Interviewer: The target is a 2-oxoacid dehydrogenase acyltransferase catalytic domain-containing protein.

Target sequence: MKTQKPSSLRQATAKYLVKSQGIPFTPIWSSADASKLLEIRAESKYKFDAMFLYLLTESLLWMPEMNASWDEDKKEEQIILRDSINLGLSLNTKDDNVVVARVADPDRKTAFQINRAVVELAEKAKIGKIHEKDIFPLPNIVLNNVGMMDIEGSVPIPLPWNAFMVTTFRIKRIPVADQDKDFSIGVLPMMNIVLTFDHRLFDGAKAAKFLTLFKQKLENPRF

Starting minibinder: SDDDDLSEDERTEVIFKLMNELTIAMAYKGMSPSALEDYSDKIQDAAKKGDVKAMRKMEKKLRQ

Structure prediction before any mutation:
């Protein structure tokens, strides 16, 4: 048997993950027909992250109450309703660490502008050149796209200040029953999606409504 | 008051690494959204100035 002391960074990470487990983060999930996303990607060359961030932003504009934070400071519990949108994008760095980079004011950006921001952030993360404006203010809503991995589902642990995290997974062609026809089966490119939310901020019905809205925008995207 | 041998590129990379470590330390402390905002302003100011020494001091203090 061997023992190994974790690095200081690993120790701090372990402690914050334990603190996040004290917050009632609850996962719900669904799947989306990605057929139209794949068509648009082939034509536009937009990154999936950019398309997801754009559609997540549109979903937030329809349900702005989701842009919230649970605050326990100053002896009282409060719900902060955020006026501006800052979305987090989970990126791998060159050292195989993960950073949450900030996409500012995506509601004031076109899909093209969001795509340029995503491409720039990804390149900066690869070479270790992320700047403070690319991190702060810390996003309360995070996109975690693991679709480049052979992973169909997971329940990630959000950061303690997150309202929710949206995780998108590998698109797979699977057989799907035709809802309009007896015994018909089609093959569709389906993508699982998981919403992991702070249950202090949202009840299950609210979270399910938001996830359903996001699913609908993924299935019928407009950029 | 600085790391004398850092190139501009090395300083940028060290500052990025420190910003990530500070974010994890704030999560470890369980800072409220209000406290995060105040502390994040201090981190941003130090990062803009390229003040690696100040950032290392902030990280050490926050982990205590």
């Amino acid at each position: 048997m061997k023992t190994q002391k974790p690095s200081s960074l690993r120790q701090a990470t372990a402690k914050y993950l334990v603190k996040s487990q004290g917050i009632p983060f609850t996962p719900i999930w669904s799947s989306a027909d990605a057929s139209k996303l794949l068509e648009i990607r082939a034509e536009s060359k937009y990154k999936f992250d950019a398309m997801f961030l754009y559609l997540l932003t549109e979903s937030l504009l329809w349900m702005p109450e989701m842009n919230a934070s649970w605050d326990e400071d100053k002896k009282e519990e409060q719900i902060i309703l955020r006026d501006s949108i800052n979305l987090g994008l989970s990126l791998n760095t060159k050292d195989d660490n993960v950073v949450v980079a900030r996409v500012a004011d995506p509601d004031r950006k076109t899909a093209f502008q969001i795509n340029r921001a995503v491409v720039e952030l990804a390149e900066k993360a690869k070479i270790g050149k992320i700047h403070e404006k690319d991190i702060f203010p810390l996003p309360n809503i995070v996109l975690n796209n693991v679709g480049m991995m052979d992973i169909e589902g997971s329940v990630p642990i959000p950061l303690p200040w997150n309202a929710f995290m949206v995780t998108t997974f590998r698109i797979k062609r699977i057989p799907v029953a035709d809802q309009d026809k007896d015994f018909s089966i089609g093959v569709l490119p389906m993508m699982n999606i998981v919403l992991t939310f702070d249950h202090r901020l949202f009840d299950g019905a609210k979270a399910a409504k938001f996830l359903t809205l996001f699913k609908q925008k993924l299935e019928n995207p407009r950029f | 008051s600085d790391d004398d041998d850092l190139s501009e590129d090395e300083r940028t990379e060290v500052i990025f690494k420190l910003m990530n470590e500070l974010t994890i330390a704030m999560a470890y402390k369980g800072m409220s959204p209000s406290a995060l905002e105040d502390y994040s302003d201090k981190i941003q100011d130090a990062a803009k100035k390229g003040d690696v020494k100040a950032m290392r001091k902030m990280e050490k203090k926050l982990r205590q």

Designer: Every structure and effect we discuss comes from a computed prediction of the interface, not from measurement.

Interviewer: Does P33->A hurt the binder's binding?

Designer: Yes, predicted binding drops sharply. P33, at the start of the binder's second helix, rests against target S69, W70 and D71. With alanine, the binder cannot be placed reliably. Proline's ring probably both fits this surface and stiffens the turn into the helix.

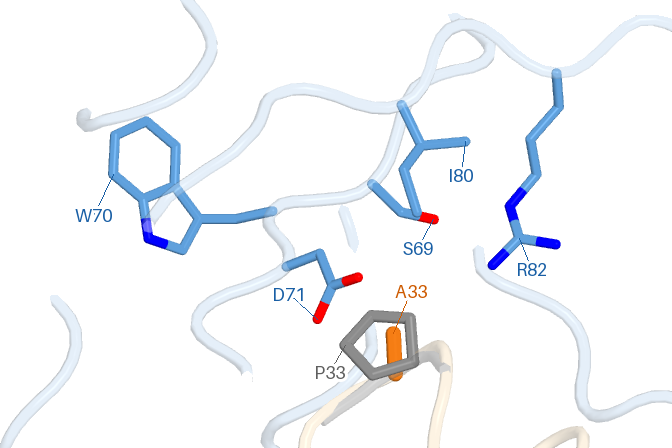
P33->A near target S69, W70 and D71, with the old side chain gray, the new one orange and target residues blue. Dashes in these pictures mark polar contacts in a single prediction; the text goes by what most predictions agree on, which may be fewer bonds.

Interviewer: My colleague thinks T23->M/K48->H binds more poorly than the working design. Is that true?

Designer: Yes, far more poorly in the prediction. Binder T23 in the first helix touches target W161, and binder K48 in the second touches target E132. The variant has no dependable bound arrangement. Methionine may crowd the tryptophan, or histidine may sacrifice a useful positive charge, but their effects cannot be separated.

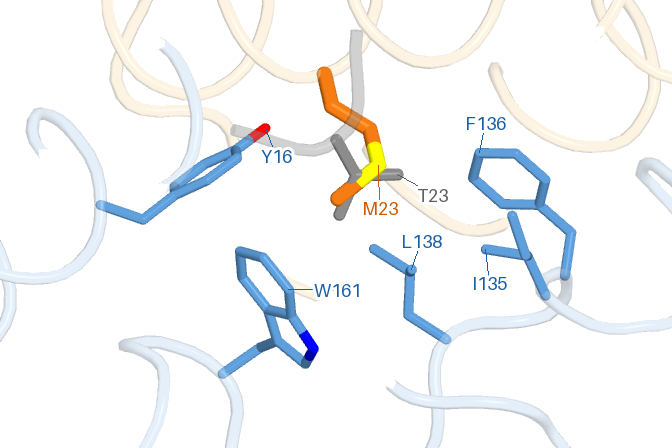
T23->M near target Y16, F136 and W161.

Interviewer: I need a binder at least as good as the working design. Does D9->L clear that bar?

Designer: No, it is predicted to fall far short. D9, in the binder's first helix, forms a salt bridge with target K129. Leucine cannot pair with that charge, which may be why the binder's placement becomes uncertain.

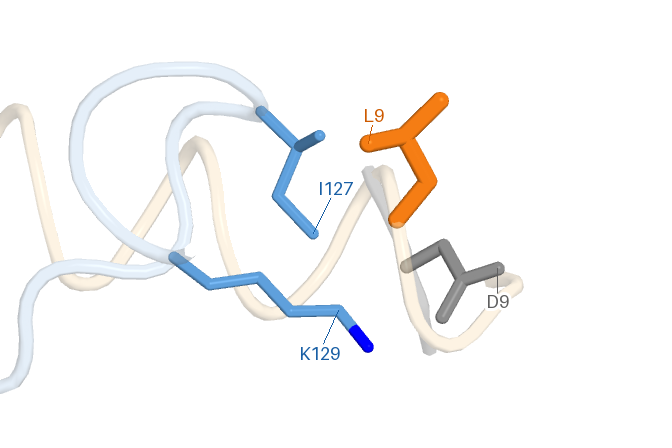
D9->L beside target I127 and K129.

Interviewer: Does F16->I strengthen binding?

Designer: No, modelled binding gets much weaker. Binder F16 reaches from the first helix into a patch formed by target T93, V99, G128, I130 and I135. No convincing complex emerges with isoleucine. Although hydrophobic too, it is shorter and branches near the backbone, so it probably cannot fill the ring's space.

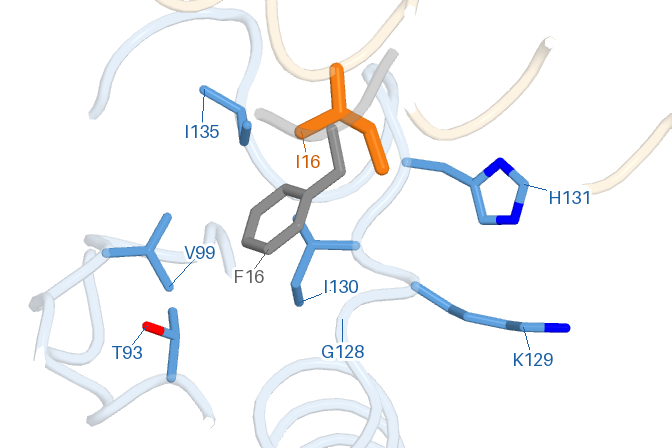
F16->I among target T93, V99, G128, I130 and I135.

Interviewer: Does E13->Y/T23->Y hurt binding?

Designer: Yes, the predicted loss is large. In the binder's first helix, E13 makes a salt bridge to target K94, while T23 meets target W161. The tyrosines leave the docking unresolved. The lost charge, the added bulk or both could be responsible.

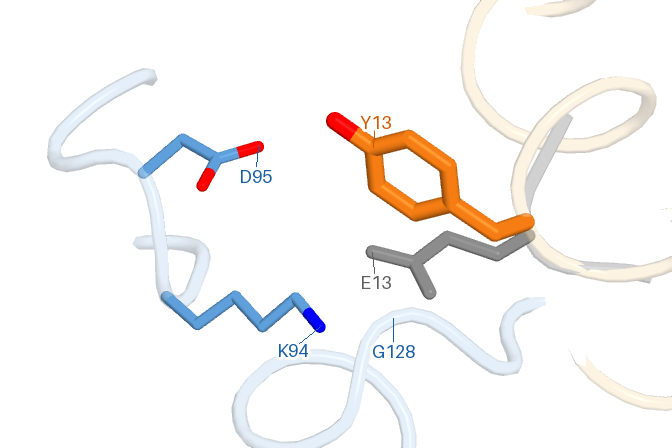
E13->Y, overlaid on the earlier design's pose, near target K94, D95 and G128.

Interviewer: My colleague expects S40->G to bind more poorly than the working design. What is your opinion?

Designer: The prediction agrees, by a wide margin. Binder S40, in the second helix, lies against target F136, and the glycine variant finds no clear position. Glycine removes the side chain and tends to loosen helices, either of which might matter.

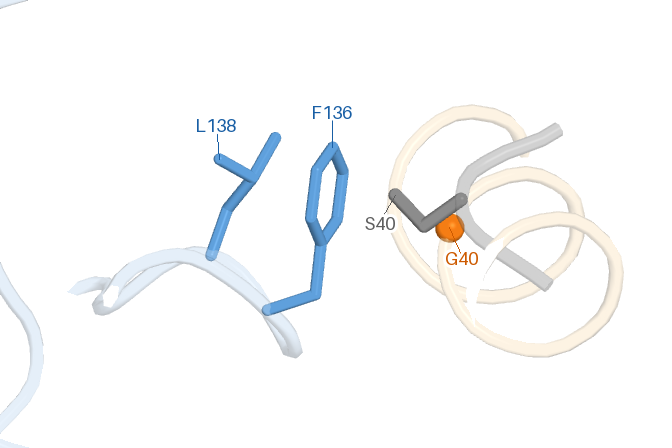
S40->G beside target F136 and L138.

Interviewer: Is S32->N at least as good as the working design?

Designer: No, its computed binding is far weaker. S32, in the loop between the binder's first two helices, touches and hydrogen-bonds to target D73. With asparagine, the bound geometry is unreliable. It can also donate hydrogen bonds, but its longer reach may not suit this turn.

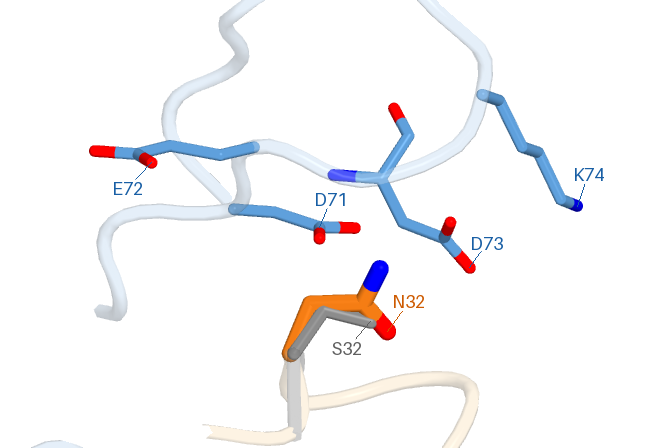
S32->N, overlaid on the earlier design's pose, near target D71, E72 and D73.

Interviewer: Does E13->L make the binder hold the target more strongly?

Designer: No, the expected hold is much weaker, so the starting sequence remains the working design. Binder E13 pairs with target K94 but also sits near the like charge of target D95. Leucine removes both attraction and repulsion, and yields no trustworthy complex. As with tyrosine, the result suggests the salt bridge is worth keeping.

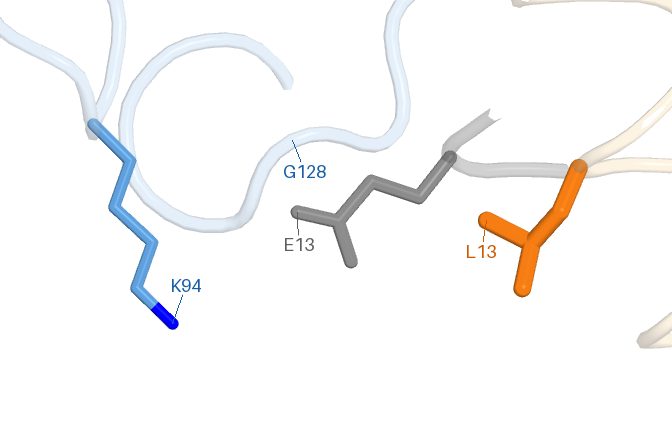
E13->L near target K94 and G128.

Interviewer: Does E37->D hurt binding?

Designer: No, it improves predicted binding, and the working design takes it on. E37, in the binder's second helix, has no consistent partner, whereas D37 forms a salt bridge with target R82. Binder S32 also gains a hydrogen bond to target D71. The shorter side chain seems to put the same charge in a more useful place.

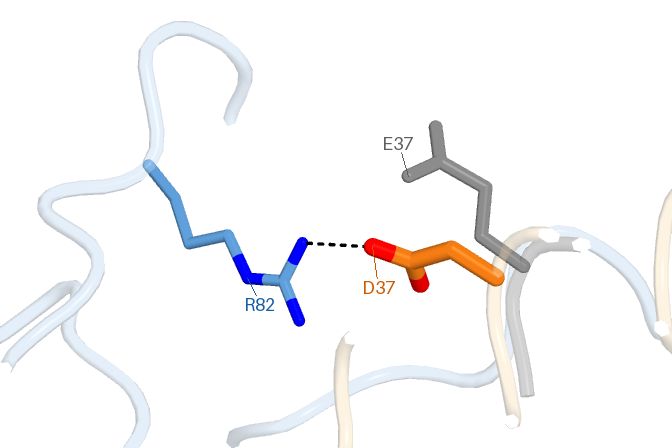
E37->D beside target R82.

Interviewer: With D37 now in the binder, my colleague thinks P33->A binds more poorly than the working design. Is that so?

Designer: Yes, it is again predicted to be far worse. This time the contacts can be read: proline touches target S69, W70 and D71, but alanine reaches only D71. That supports the idea that the ring supplies packing a methyl group cannot.

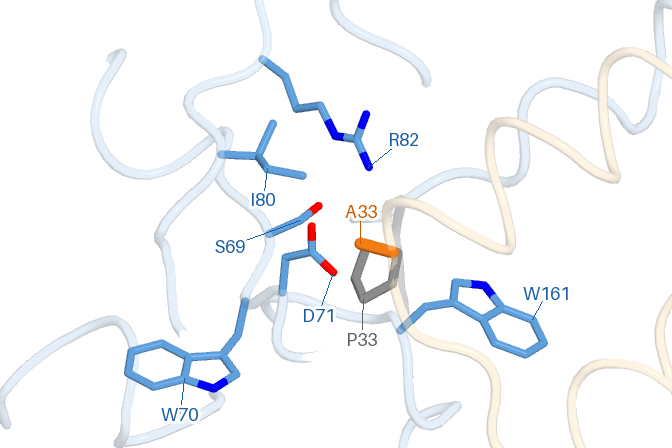
P33->A near target S69, W70, D71 and W161.

Interviewer: I need to at least match the working design. Does Q44->E manage that?

Designer: No, modelled binding falls far below it. In the working design, Q44 of the second helix contacts target E132 and F136 and hydrogen-bonds to the F136 backbone. Glutamate leaves the binding mode in doubt. It has much the same shape, but its negative charge probably repels target E132.

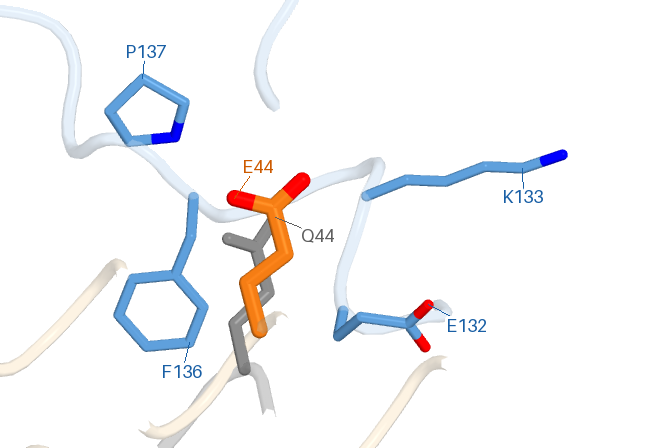
Q44->E near target E132, K133 and F136.

Interviewer: Does Q44->D strengthen binding?

Designer: No, predicted binding is much weaker here too. Glutamine's contacts with target E132 and F136 give way to a complex too uncertain to interpret. Acids of both lengths fare badly, which points toward charge as the problem.

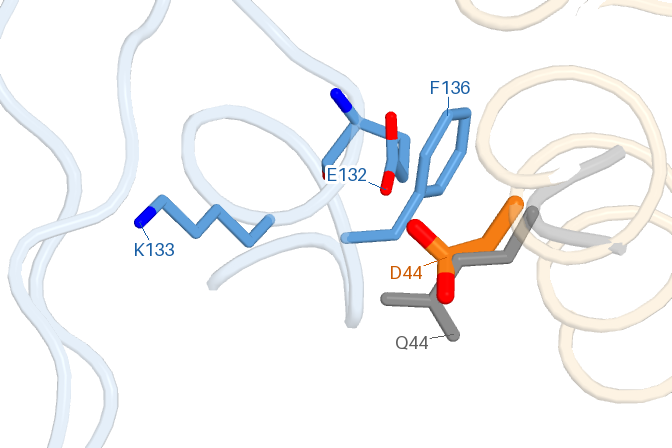
Q44->D, overlaid on the earlier design's pose, near target E132, K133 and F136.

Interviewer: Does L36->A/Q44->K hurt binding?

Designer: No, it helps greatly in the prediction, and both changes to the second helix carry forward. Binder A36 touches target W161, as leucine does. Binder K44 keeps the contacts with target E132 and F136 but loses the backbone hydrogen bond, so that bond appears dispensable. Elsewhere, binder M26 and P33 gain contact with target W161, while binder I24 loses target L9.

Alanine may let the helices close around the tryptophan, and lysine may complement the nearby acid, although no salt bridge appears. This step cannot credit either change alone.

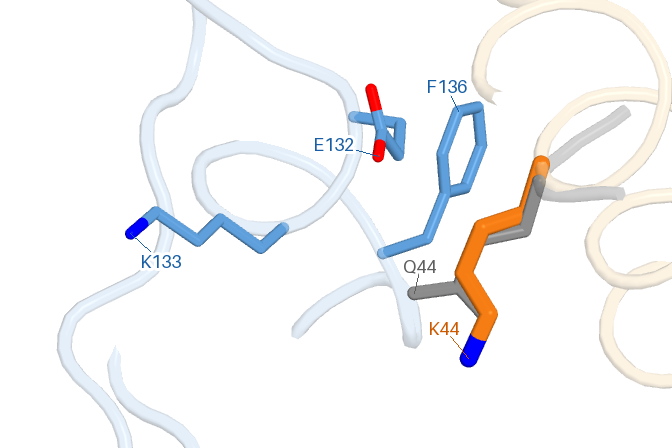
Q44->K near target E132, K133 and F136.

Interviewer: Is it true, as my colleague thinks, that Y28->A binds more poorly than this working design?

Designer: No, it is predicted to bind more strongly, and the change stays. Y28, late in the binder's first helix, leans on target K15 and Y16. Alanine keeps both and adds target A12, while binder I24 regains target L9. A small side chain plausibly lets the binder and target helices sit closer together.

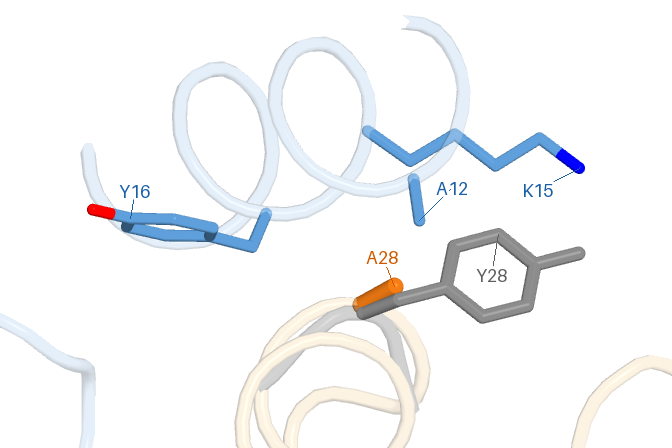
Y28->A beside target A12, K15 and Y16.

Interviewer: The bar is now the working design with A28. Does A28->W/I43->L clear it?

Designer: No, computed binding falls far short, and neither change is kept. Binder W28 touches target K15 and Y16 but loses A12, echoing tyrosine. In the second helix, binder L43 contacts target F136 just as isoleucine does. Bulk at position 28 is a reasonable suspect, but leucine's different shape may also contribute.

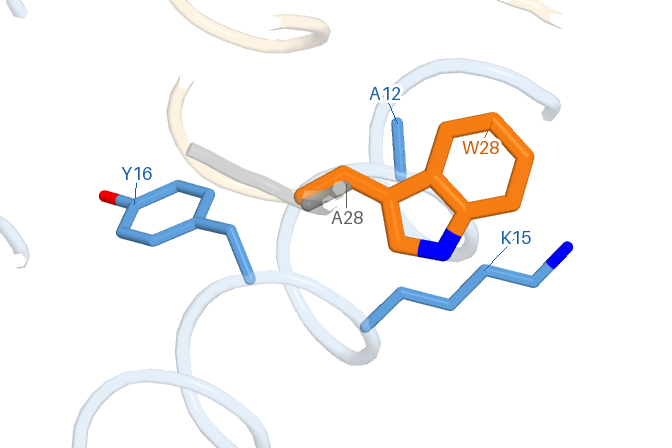
A28->W beside target A12, K15 and Y16.

Interviewer: Which design comes out best overall?

Designer: The one carrying Y28->A/L36->A/E37->D/Q44->K. It is predicted to bind far better than the start, and its interface is modelled with confidence.

Final sequence: SDDDDLSEDERTEVIFKLMNELTIAMAAKGMSPSAADDYSDKIKDAAKKGDVKAMRKMEKKLRQ

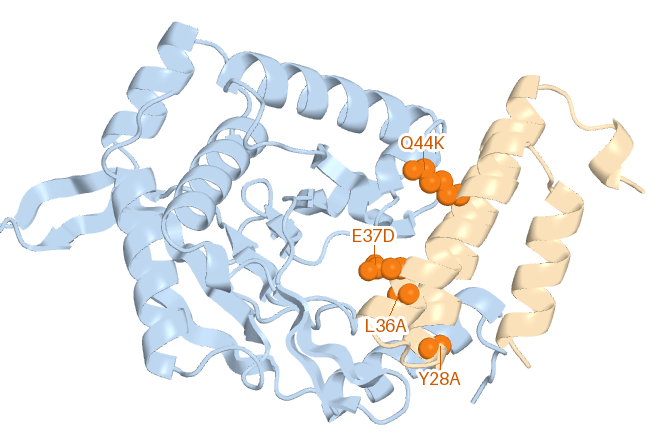
The whole final complex, with the target pale blue, the binder pale orange and side chains that differ from the start as orange spheres.

Interviewer: What does this target want from a binder?

Designer: The predictions favor an aromatic ring at binder position 16 for the patch around target V99, I130 and I135, and proline at 33 against target S69, W70 and D71. Target W161 is surrounded by binder T23, M26, A27, P33 and A36, and target F136 by binder M19, S40, I43 and K44, though many of these are never varied alone. Alanine is favored at binder position 28, facing the target helix, and at 36 when paired with lysine at 44.

Around that packing, they favor binder acids D9, E13 and D37 opposite target K129, K94 and R82 respectively, with binder serines at 32 and 34 hydrogen-bonding to target D71. They argue against hydrophobic replacements at binder positions 9 and 13, an acid at 44, glycine at 40, asparagine at 32 and a large ring at 28. Larger side chains at 23 also look risky, although that evidence comes only from paired changes.